# Shaping a nanobody against a TfoX domain protein

The target is a TfoX N-terminal domain-containing protein from Alphaproteobacteria. Its site consists mostly of strands and loops, where methionines and aromatic rings lie among arginines and lysines.

Target sequence: MAQHNEFAEHAHDMLAAVGAPFDSGTHLRRMCGGQGIFCDGVMFALIADDMLYMKVDAETKQDFLDAGGLPFTYERSGKPREMSYVSLPDDANEDVDALRPWAHKALAVTNRAQARKPARKESRKR

Starting nanobody: EVQLVESGGGLVQTGGSLRLSCTASGSISSFFSMGWYRQVPGTQYELVAGIMSNGRTEYEDSVKGRFTISRDNAKNTLYLQMNSLKPEDTGMYYCAGIRFPDGEISWGQGTQVTVSS

Co-folded model of the target and the binder:
Amino acid sequence: MAQHNEFAEHAHDMLAAVGAPFDSGTHLRRMCGGQGIFCDGVMFALIADDMLYMKVDAETKQDFLDAGGLPFTYERSGKPREMSYVSLPDDANEDVDALRPWAHKALAVTNRAQARKPARKESRKR
Amino acid sequence: EVQLVESGGGLVQTGGSLRLSCTASGSISSFFSMGWYRQVPGTQYELVAGIMSNGRTEYEDSVKGRFTISRDNAKNTLYLQMNSLKPEDTGMYYCAGIRFPDGEISWGQGTQVTVSS
Repeated sequence: MAQHNEFAEHAHDMLAAVGAPFDSGTHLRRMCGGQGIFCDGVMFALIADDMLYMKVDAETKQDFLDAGGLPFTYERSGKPREMSYVSLPDDANEDVDALRPWAHKALAVTNRAQARKPARKESRKR
Repeated sequence: EVQLVESGGGLVQTGGSLRLSCTASGSISSFFSMGWYRQVPGTQYELVAGIMSNGRTEYEDSVKGRFTISRDNAKNTLYLQMNSLKPEDTGMYYCAGIRFPDGEISWGQGTQVTVSS
């Protein structure tokens, strides 16, 4: 199986270079349609068609859109649907300092979502 | 939270077949994509077969032509038909999926497949 994807490896390297907690906690997993990017077992980003999308919520989505990000969309039952992921501004794809605040916003979304759940933890999968 | 439960694993001889099932505690149509993953002892999980909400499928090269992923929305069940099994297919098989719209992922607990020579 062809597991190597130059775009995905580059994205992983960029995120690791952001620093903690991405430098030790970030891993990729191939999924149908693309790749998921996880920090300590929780998905905060995804890659589809050589585009890196960050998880958003009501607190962060507009910031991404204002910076020129595009919502992740696809067709379901003949209608366009959005998931709560938005692509990075162009400069963040090649510049770690530009990437850093966006990566932390995406991680914060996952932390807020985890804080609203019951105390039961899901098992991590590698 | 949607729970996924795998079943159908077991011991089978080389050349044999197994059908894995993954039943969801909620609507399977709430998943953007689902897939079967396997862990060969001492390795990371690898995508074996996946299916998207639009019906598009993907397969690991080593299983193409032998494995078929499908789903039955009415039964909230994802299937993996595994034919022409080889010892290299031995491993723990997990069902997982990404849900609409928040992109949260759900994992099952796994079912063991062992292929003897």

All structures and outcomes here come from prediction, and none from measurement. Residues are numbered sequentially along each chain, not by an antibody scheme. Each step edits the running best nanobody.

## CDR3 and the target's methionines

Q: What does I98L/I105V do? In the binder's CDR3 loop, Ile98 rests on target Met31 and Met83, and Ile105 on target Met31 and Phe38.

A: It comes out ahead in the prediction and becomes the running best. Leu98 keeps both partners and adds target Met43, to which Val105 also shifts. The pair probably fits this greasy patch better, though neither edit can be credited alone.

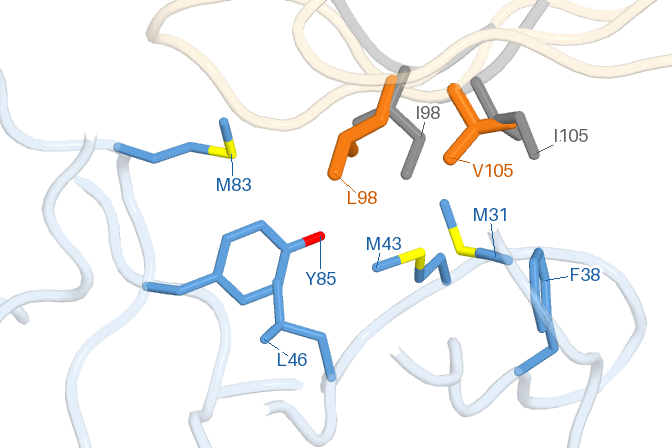
I98L/I105V near target Met31, Phe38, Met43 and Met83, with old side chains gray, new ones orange and target residues blue. Each close-up shows one of several predicted models, with close polar atoms joined by dashes; the text goes by what most predictions agree on, which may be fewer bonds.

Q: How does S30V/G103F fare? Binder Ser30 has no stable partner, while the Gly103 backbone hydrogen-bonds to target Lys55 and Tyr85.

A: The variant is inferior by the score. Phe103 reaches target Met43, Leu46, Phe72, Met83 and Tyr85, but binder Phe32 and Leu98 lose Met83. The ring may displace packing that was already useful.

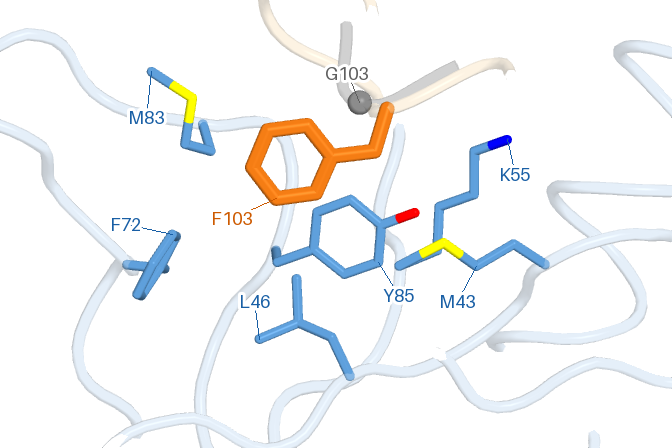
G103F among target Met43, Leu46, Lys55, Phe72, Met83 and Tyr85.

Q: What about F100I? Binder Phe100 lies against target Tyr74, Arg76 and Met83.

A: This edit is superior by the score and is carried forward. Ile100 touches the same residues, so the contacts do not explain the gain; a compact hydrophobic group may simply fit more easily.

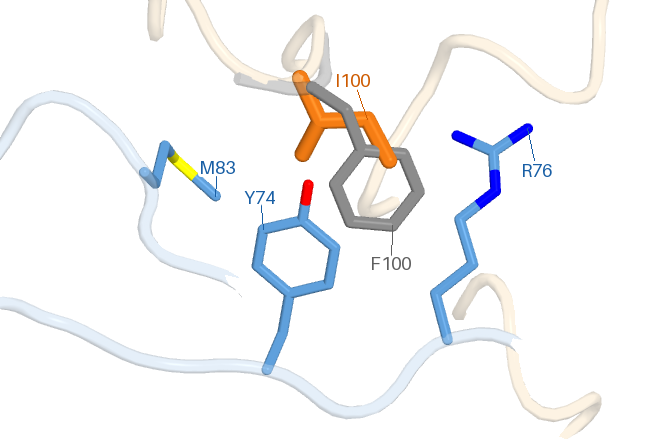
F100I beside target Tyr74, Arg76 and Met83.

## Around target Arg76 and Met83

Q: What happens with S30D/N54D? Neither binder Ser30 nor Asn54 touches the target consistently.

A: The prediction is about level, and the running best stands. Asp30 forms a salt bridge with target Arg76, while Asp54 finds no partner. Pairing the charges may only repay the cost of taking them from water.

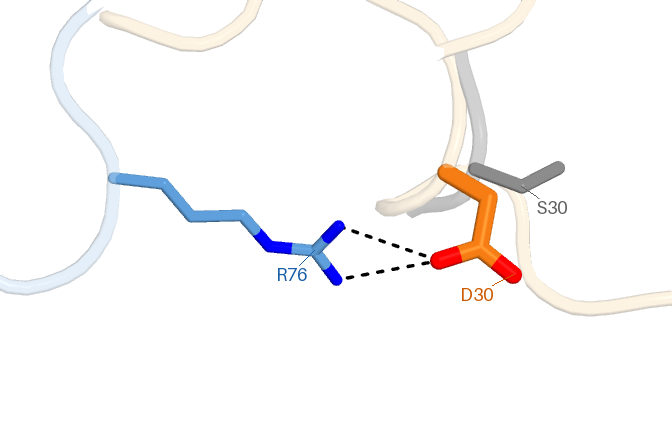
S30D beside target Arg76.

Q: Where does L98T/P101F lead? Binder Leu98 contacts target Met31, Met43 and Met83, and the Pro101 backbone hydrogen-bonds to target Ser84.

A: It comes out far behind in the prediction. Thr98 only grazes Met31 and Met83, and Phe101 loses the backbone-to-backbone bond with Ser84. A short polar residue among methionines could be responsible, as could a loop freed from proline's constraint.

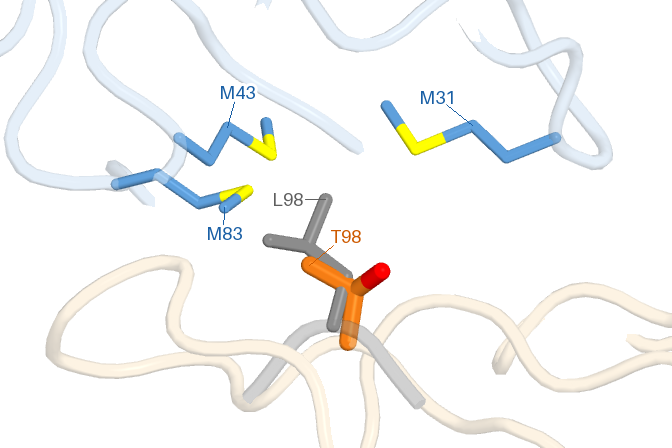
L98T with target Met31, Met43 and Met83.

Q: What comes of G50S/R56Y/L98Y/I100K? Binder Gly50 and Arg56 brush target Cys32, Leu98 sits on the methionines, and Ile100 meets target Tyr74, Arg76 and Met83.

A: By the score, this design is far inferior. It cannot be placed reliably on the target, so its contacts are unknown. Crowding at binder position 50 or 98 is plausible, as is repulsion between Lys100 and target Arg76.

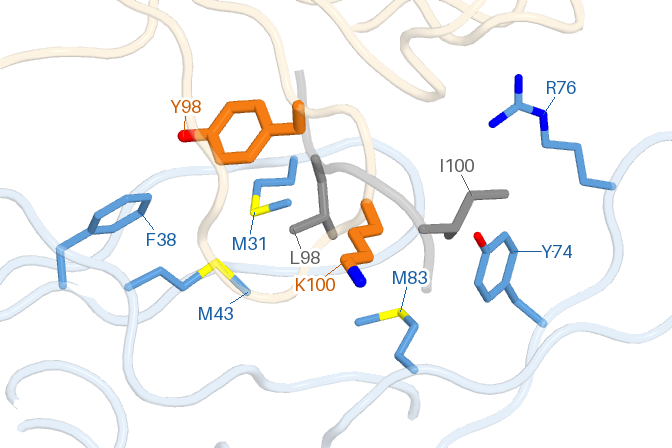
L98Y/I100K with target Met31, Met43, Tyr74, Arg76 and Met83.

Q: What does S30D do alone? Binder Ser30 still lacks a lasting target contact.

A: The score is essentially unchanged, and the edit is not kept at this step. The salt bridge to target Arg76 reappears, showing that an attractive contact need not improve a design.

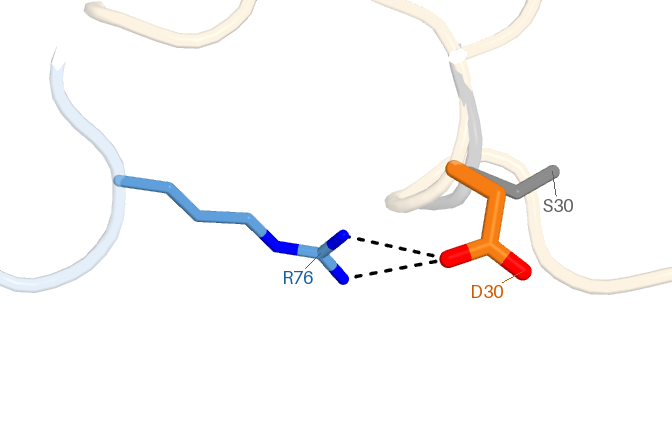
The single edit S30D with target Arg76.

## CDR2 and the stretch around target Cys32

Q: How does E58K/Y59H/E104D/V105L compare? Binder Glu58 pairs with target Arg30, leans on Cys32 and hydrogen-bonds to the Gly33 backbone. Binder Tyr59 skims Arg30, Glu104 pairs with target Lys55, and Val105 touches target Phe38 and Met43.

A: The prediction puts it far behind. Lys58 gives up the glutamate's contacts and sets a positive charge beside Arg30, the likeliest cause. Asp104 retains its salt bridge, Leu105 keeps only Phe38, and His59 has no regular partner.

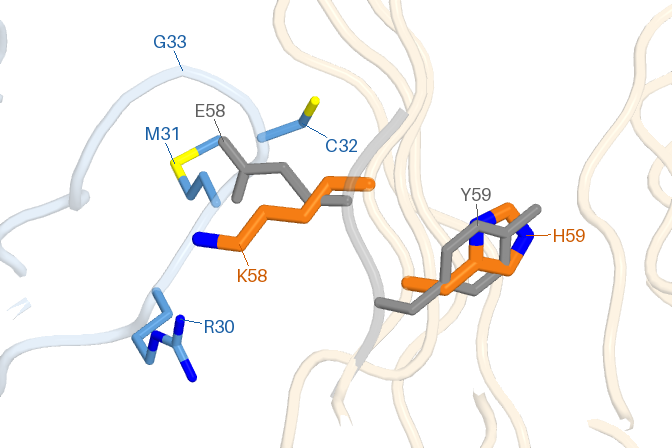
E58K/Y59H near target Arg30, Met31, Cys32 and Gly33.

Q: And G50W/M52L? Binder Gly50 just reaches target Cys32, while Met52 covers Cys32 and Gly33.

A: This pair is far inferior by the score. Trp50 meets target Met31 and Cys32, and Leu52 keeps Cys32. However, binder Phe32, Leu47 and Glu58 lose their packing against target Phe72, Met31 and Cys32 respectively, suggesting that tryptophan wedges the surfaces apart.

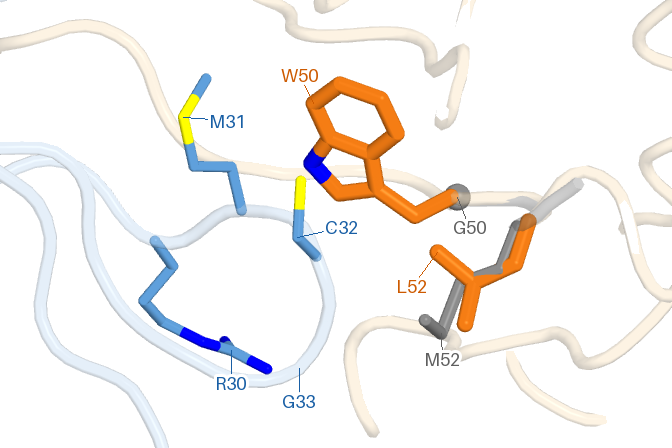
G50W/M52L against target Arg30, Met31, Cys32 and Gly33.

## The three loops across the site

Q: What is the effect of S30D/F32L/N54D/D102V? Binder Phe32 rests on target Phe72, Tyr74 and Met83, and the Asp102 backbone bonds to target Lys55. Ser30 and Asn54 have no firm partners.

A: The combination comes out ahead in the prediction and becomes the running best. Leu32 and Val102 preserve the old contacts and Asp30 pairs with target Arg76, although binder Ile100 leaves Arg76 and Glu104 loses its bridge to Lys55. Since S30D/N54D made little difference earlier, the gain probably involves F32L, D102V or both.

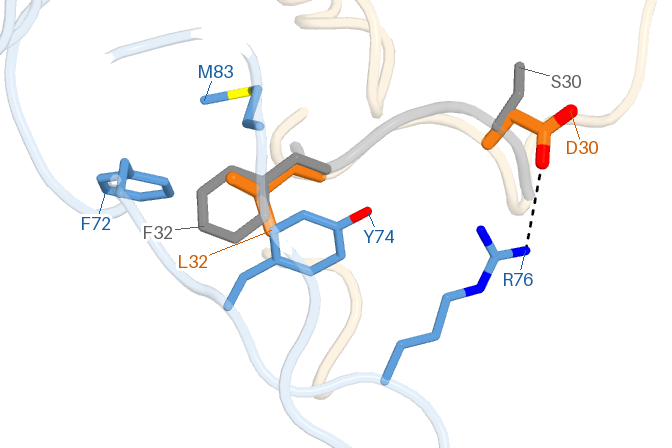
F32L/S30D with target Phe72, Tyr74, Arg76 and Met83.

Q: How does G50S/Y59Q turn out? Binder Gly50 and Tyr59 make only glancing contact with target Cys32 and Arg30, respectively.

A: It is inferior by the score. Ser50 presses on Cys32, but binder Leu47 loses target Met31, and binder Ser33 and Glu58 lose hydrogen bonds to the target backbone. Even a small side chain at 50 may disturb its neighbours, though Gln59 also drops its light contact.

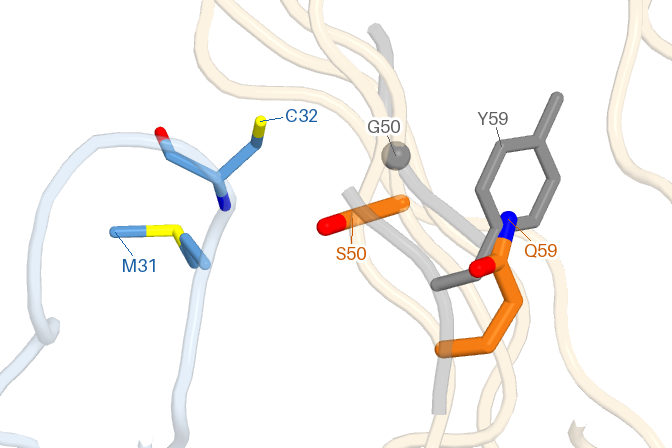
G50S/Y59Q near target Met31 and Cys32.

Q: What follows from S53I/G103Q? Binder Ser53 grazes target Glu75, and the Gly103 backbone bonds to target Tyr85.

A: This step comes out far behind in the prediction. Ile53 reaches target Arg76, and Gln103 hydrogen-bonds to target Lys55 and Ser84. Meanwhile binder Pro101 loses its backbone pairing with Ser84, and Leu98 loses target Met83. Glutamine seems to compete with its own loop for these partners.

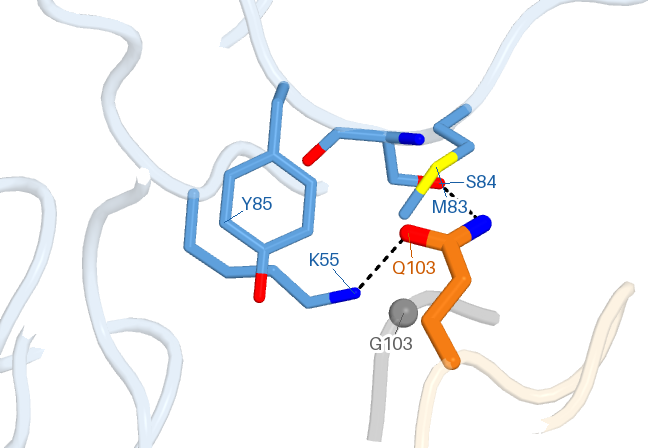
G103Q among target Lys55, Met83, Ser84 and Tyr85.

Q: What does I100E do? Binder Ile100 now lies against target Tyr74 and Met83.

A: Glutamate is inferior by the score. It hydrogen-bonds to Tyr74 and forms salt bridges with target Arg76 and Arg81, but leaves Met83, while binder Asp30 loses Arg76. Hydrophobic packing appears to be worth more here than extra charge pairs.

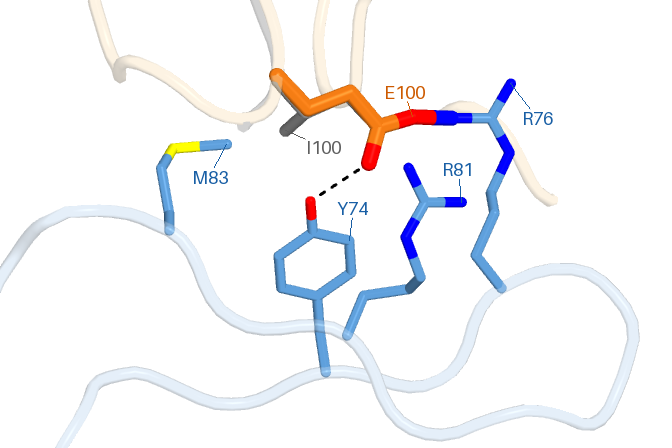
I100E with target Tyr74, Arg76, Arg81 and Met83.

Q: Where does G50L/I51V/L98Y/G103T land? Binder Gly50 and Ile51 lightly touch target Cys32, Leu98 rests on target Met43 and Met83, and Gly103 bonds to target Tyr85.

A: It comes out far behind in the prediction, with no dependable arrangement of the complex. Added bulk at 50, 98 and 103 would fit earlier steps as an explanation, but the edits cannot be separated.

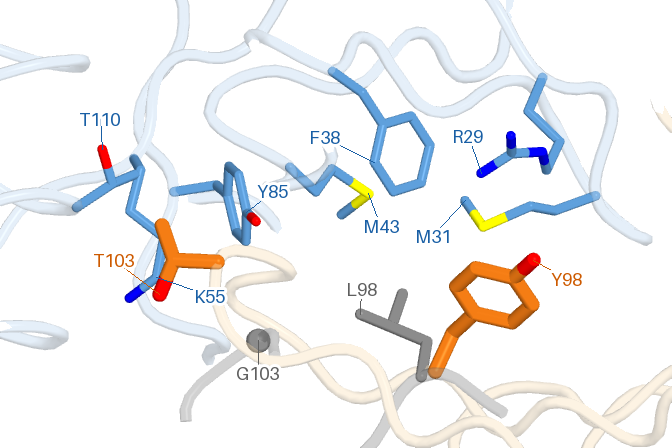
L98Y/G103T laid onto the earlier design's pose, near target Met31, Phe38, Met43, Lys55 and Tyr85.

Q: How does D30L/R56Y/P101I/V105I do? Binder Asp30 pairs with target Arg76, Arg56 brushes target Cys32, Pro101 bonds to target Ser84, and Val105 contacts target Phe38 and Met43.

A: The result is inferior by the score. Tyr56 settles on Cys32, but Leu30 cannot form the salt bridge, Ile101 keeps only the backbone-to-backbone bond, and Ile105 loses Phe38. A less well seated CDR3 is one possible reason.

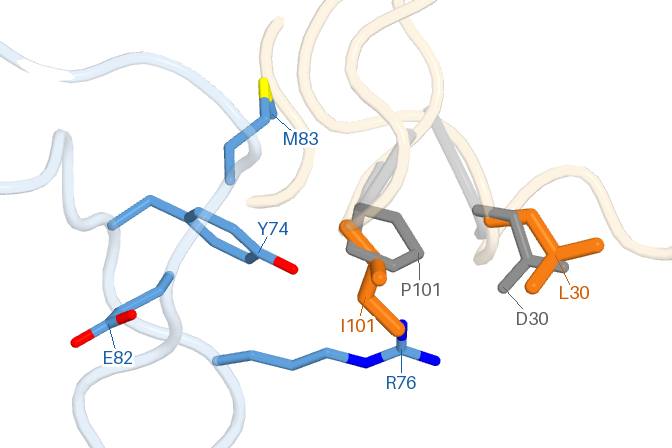
P101I/D30L with target Tyr74, Arg76, Glu82 and Met83.

## What this target wants

The overall best design carries S30D/F32L/N54D/I98L/F100I/D102V/I105V. It is far superior to the start by the score, and its interface is predicted with confidence.

Final nanobody: EVQLVESGGGLVQTGGSLRLSCTASGSISDFLSMGWYRQVPGTQYELVAGIMSDGRTEYEDSVKGRFTISRDNAKNTLYLQMNSLKPEDTGMYYCAGLRIPVGEVSWGQGTQVTVSS

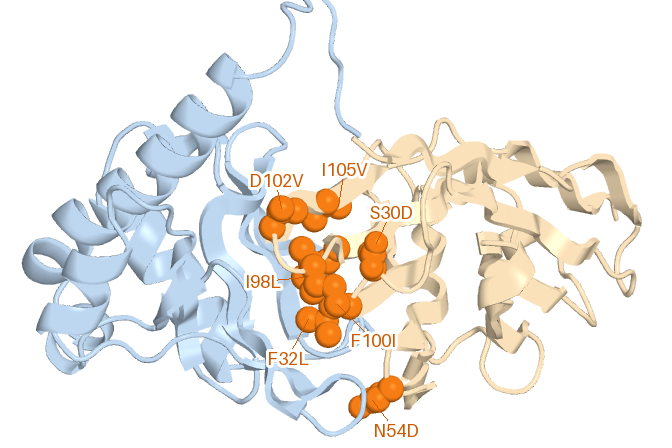
The final complex, with the target pale blue, the binder pale orange and side chains that differ from the start as orange spheres.

The predictions favor modest aliphatic side chains on the target's methionines and aromatic rings: binder Leu32, Leu98, Ile100 and Val105. Of these, only Ile100 was tested alone. They also favor keeping binder Glu58 opposite target Arg30, and Pro101 paired with the backbone of target Ser84. The binder's unedited framework residues Tyr37, Leu47 and Trp107 cover target Arg29 to Met31, while its Asp30 salt bridge seems optional.

Binder positions 50 and 103 appear best left as glycine, since every variant replacing either falls behind, though always alongside other edits. The predictions likewise discourage threonine or tyrosine at 98, a charge at 100 and lysine at 58. Across this site, they favor preserving existing packing and backbone bonds over adding contacts that displace them.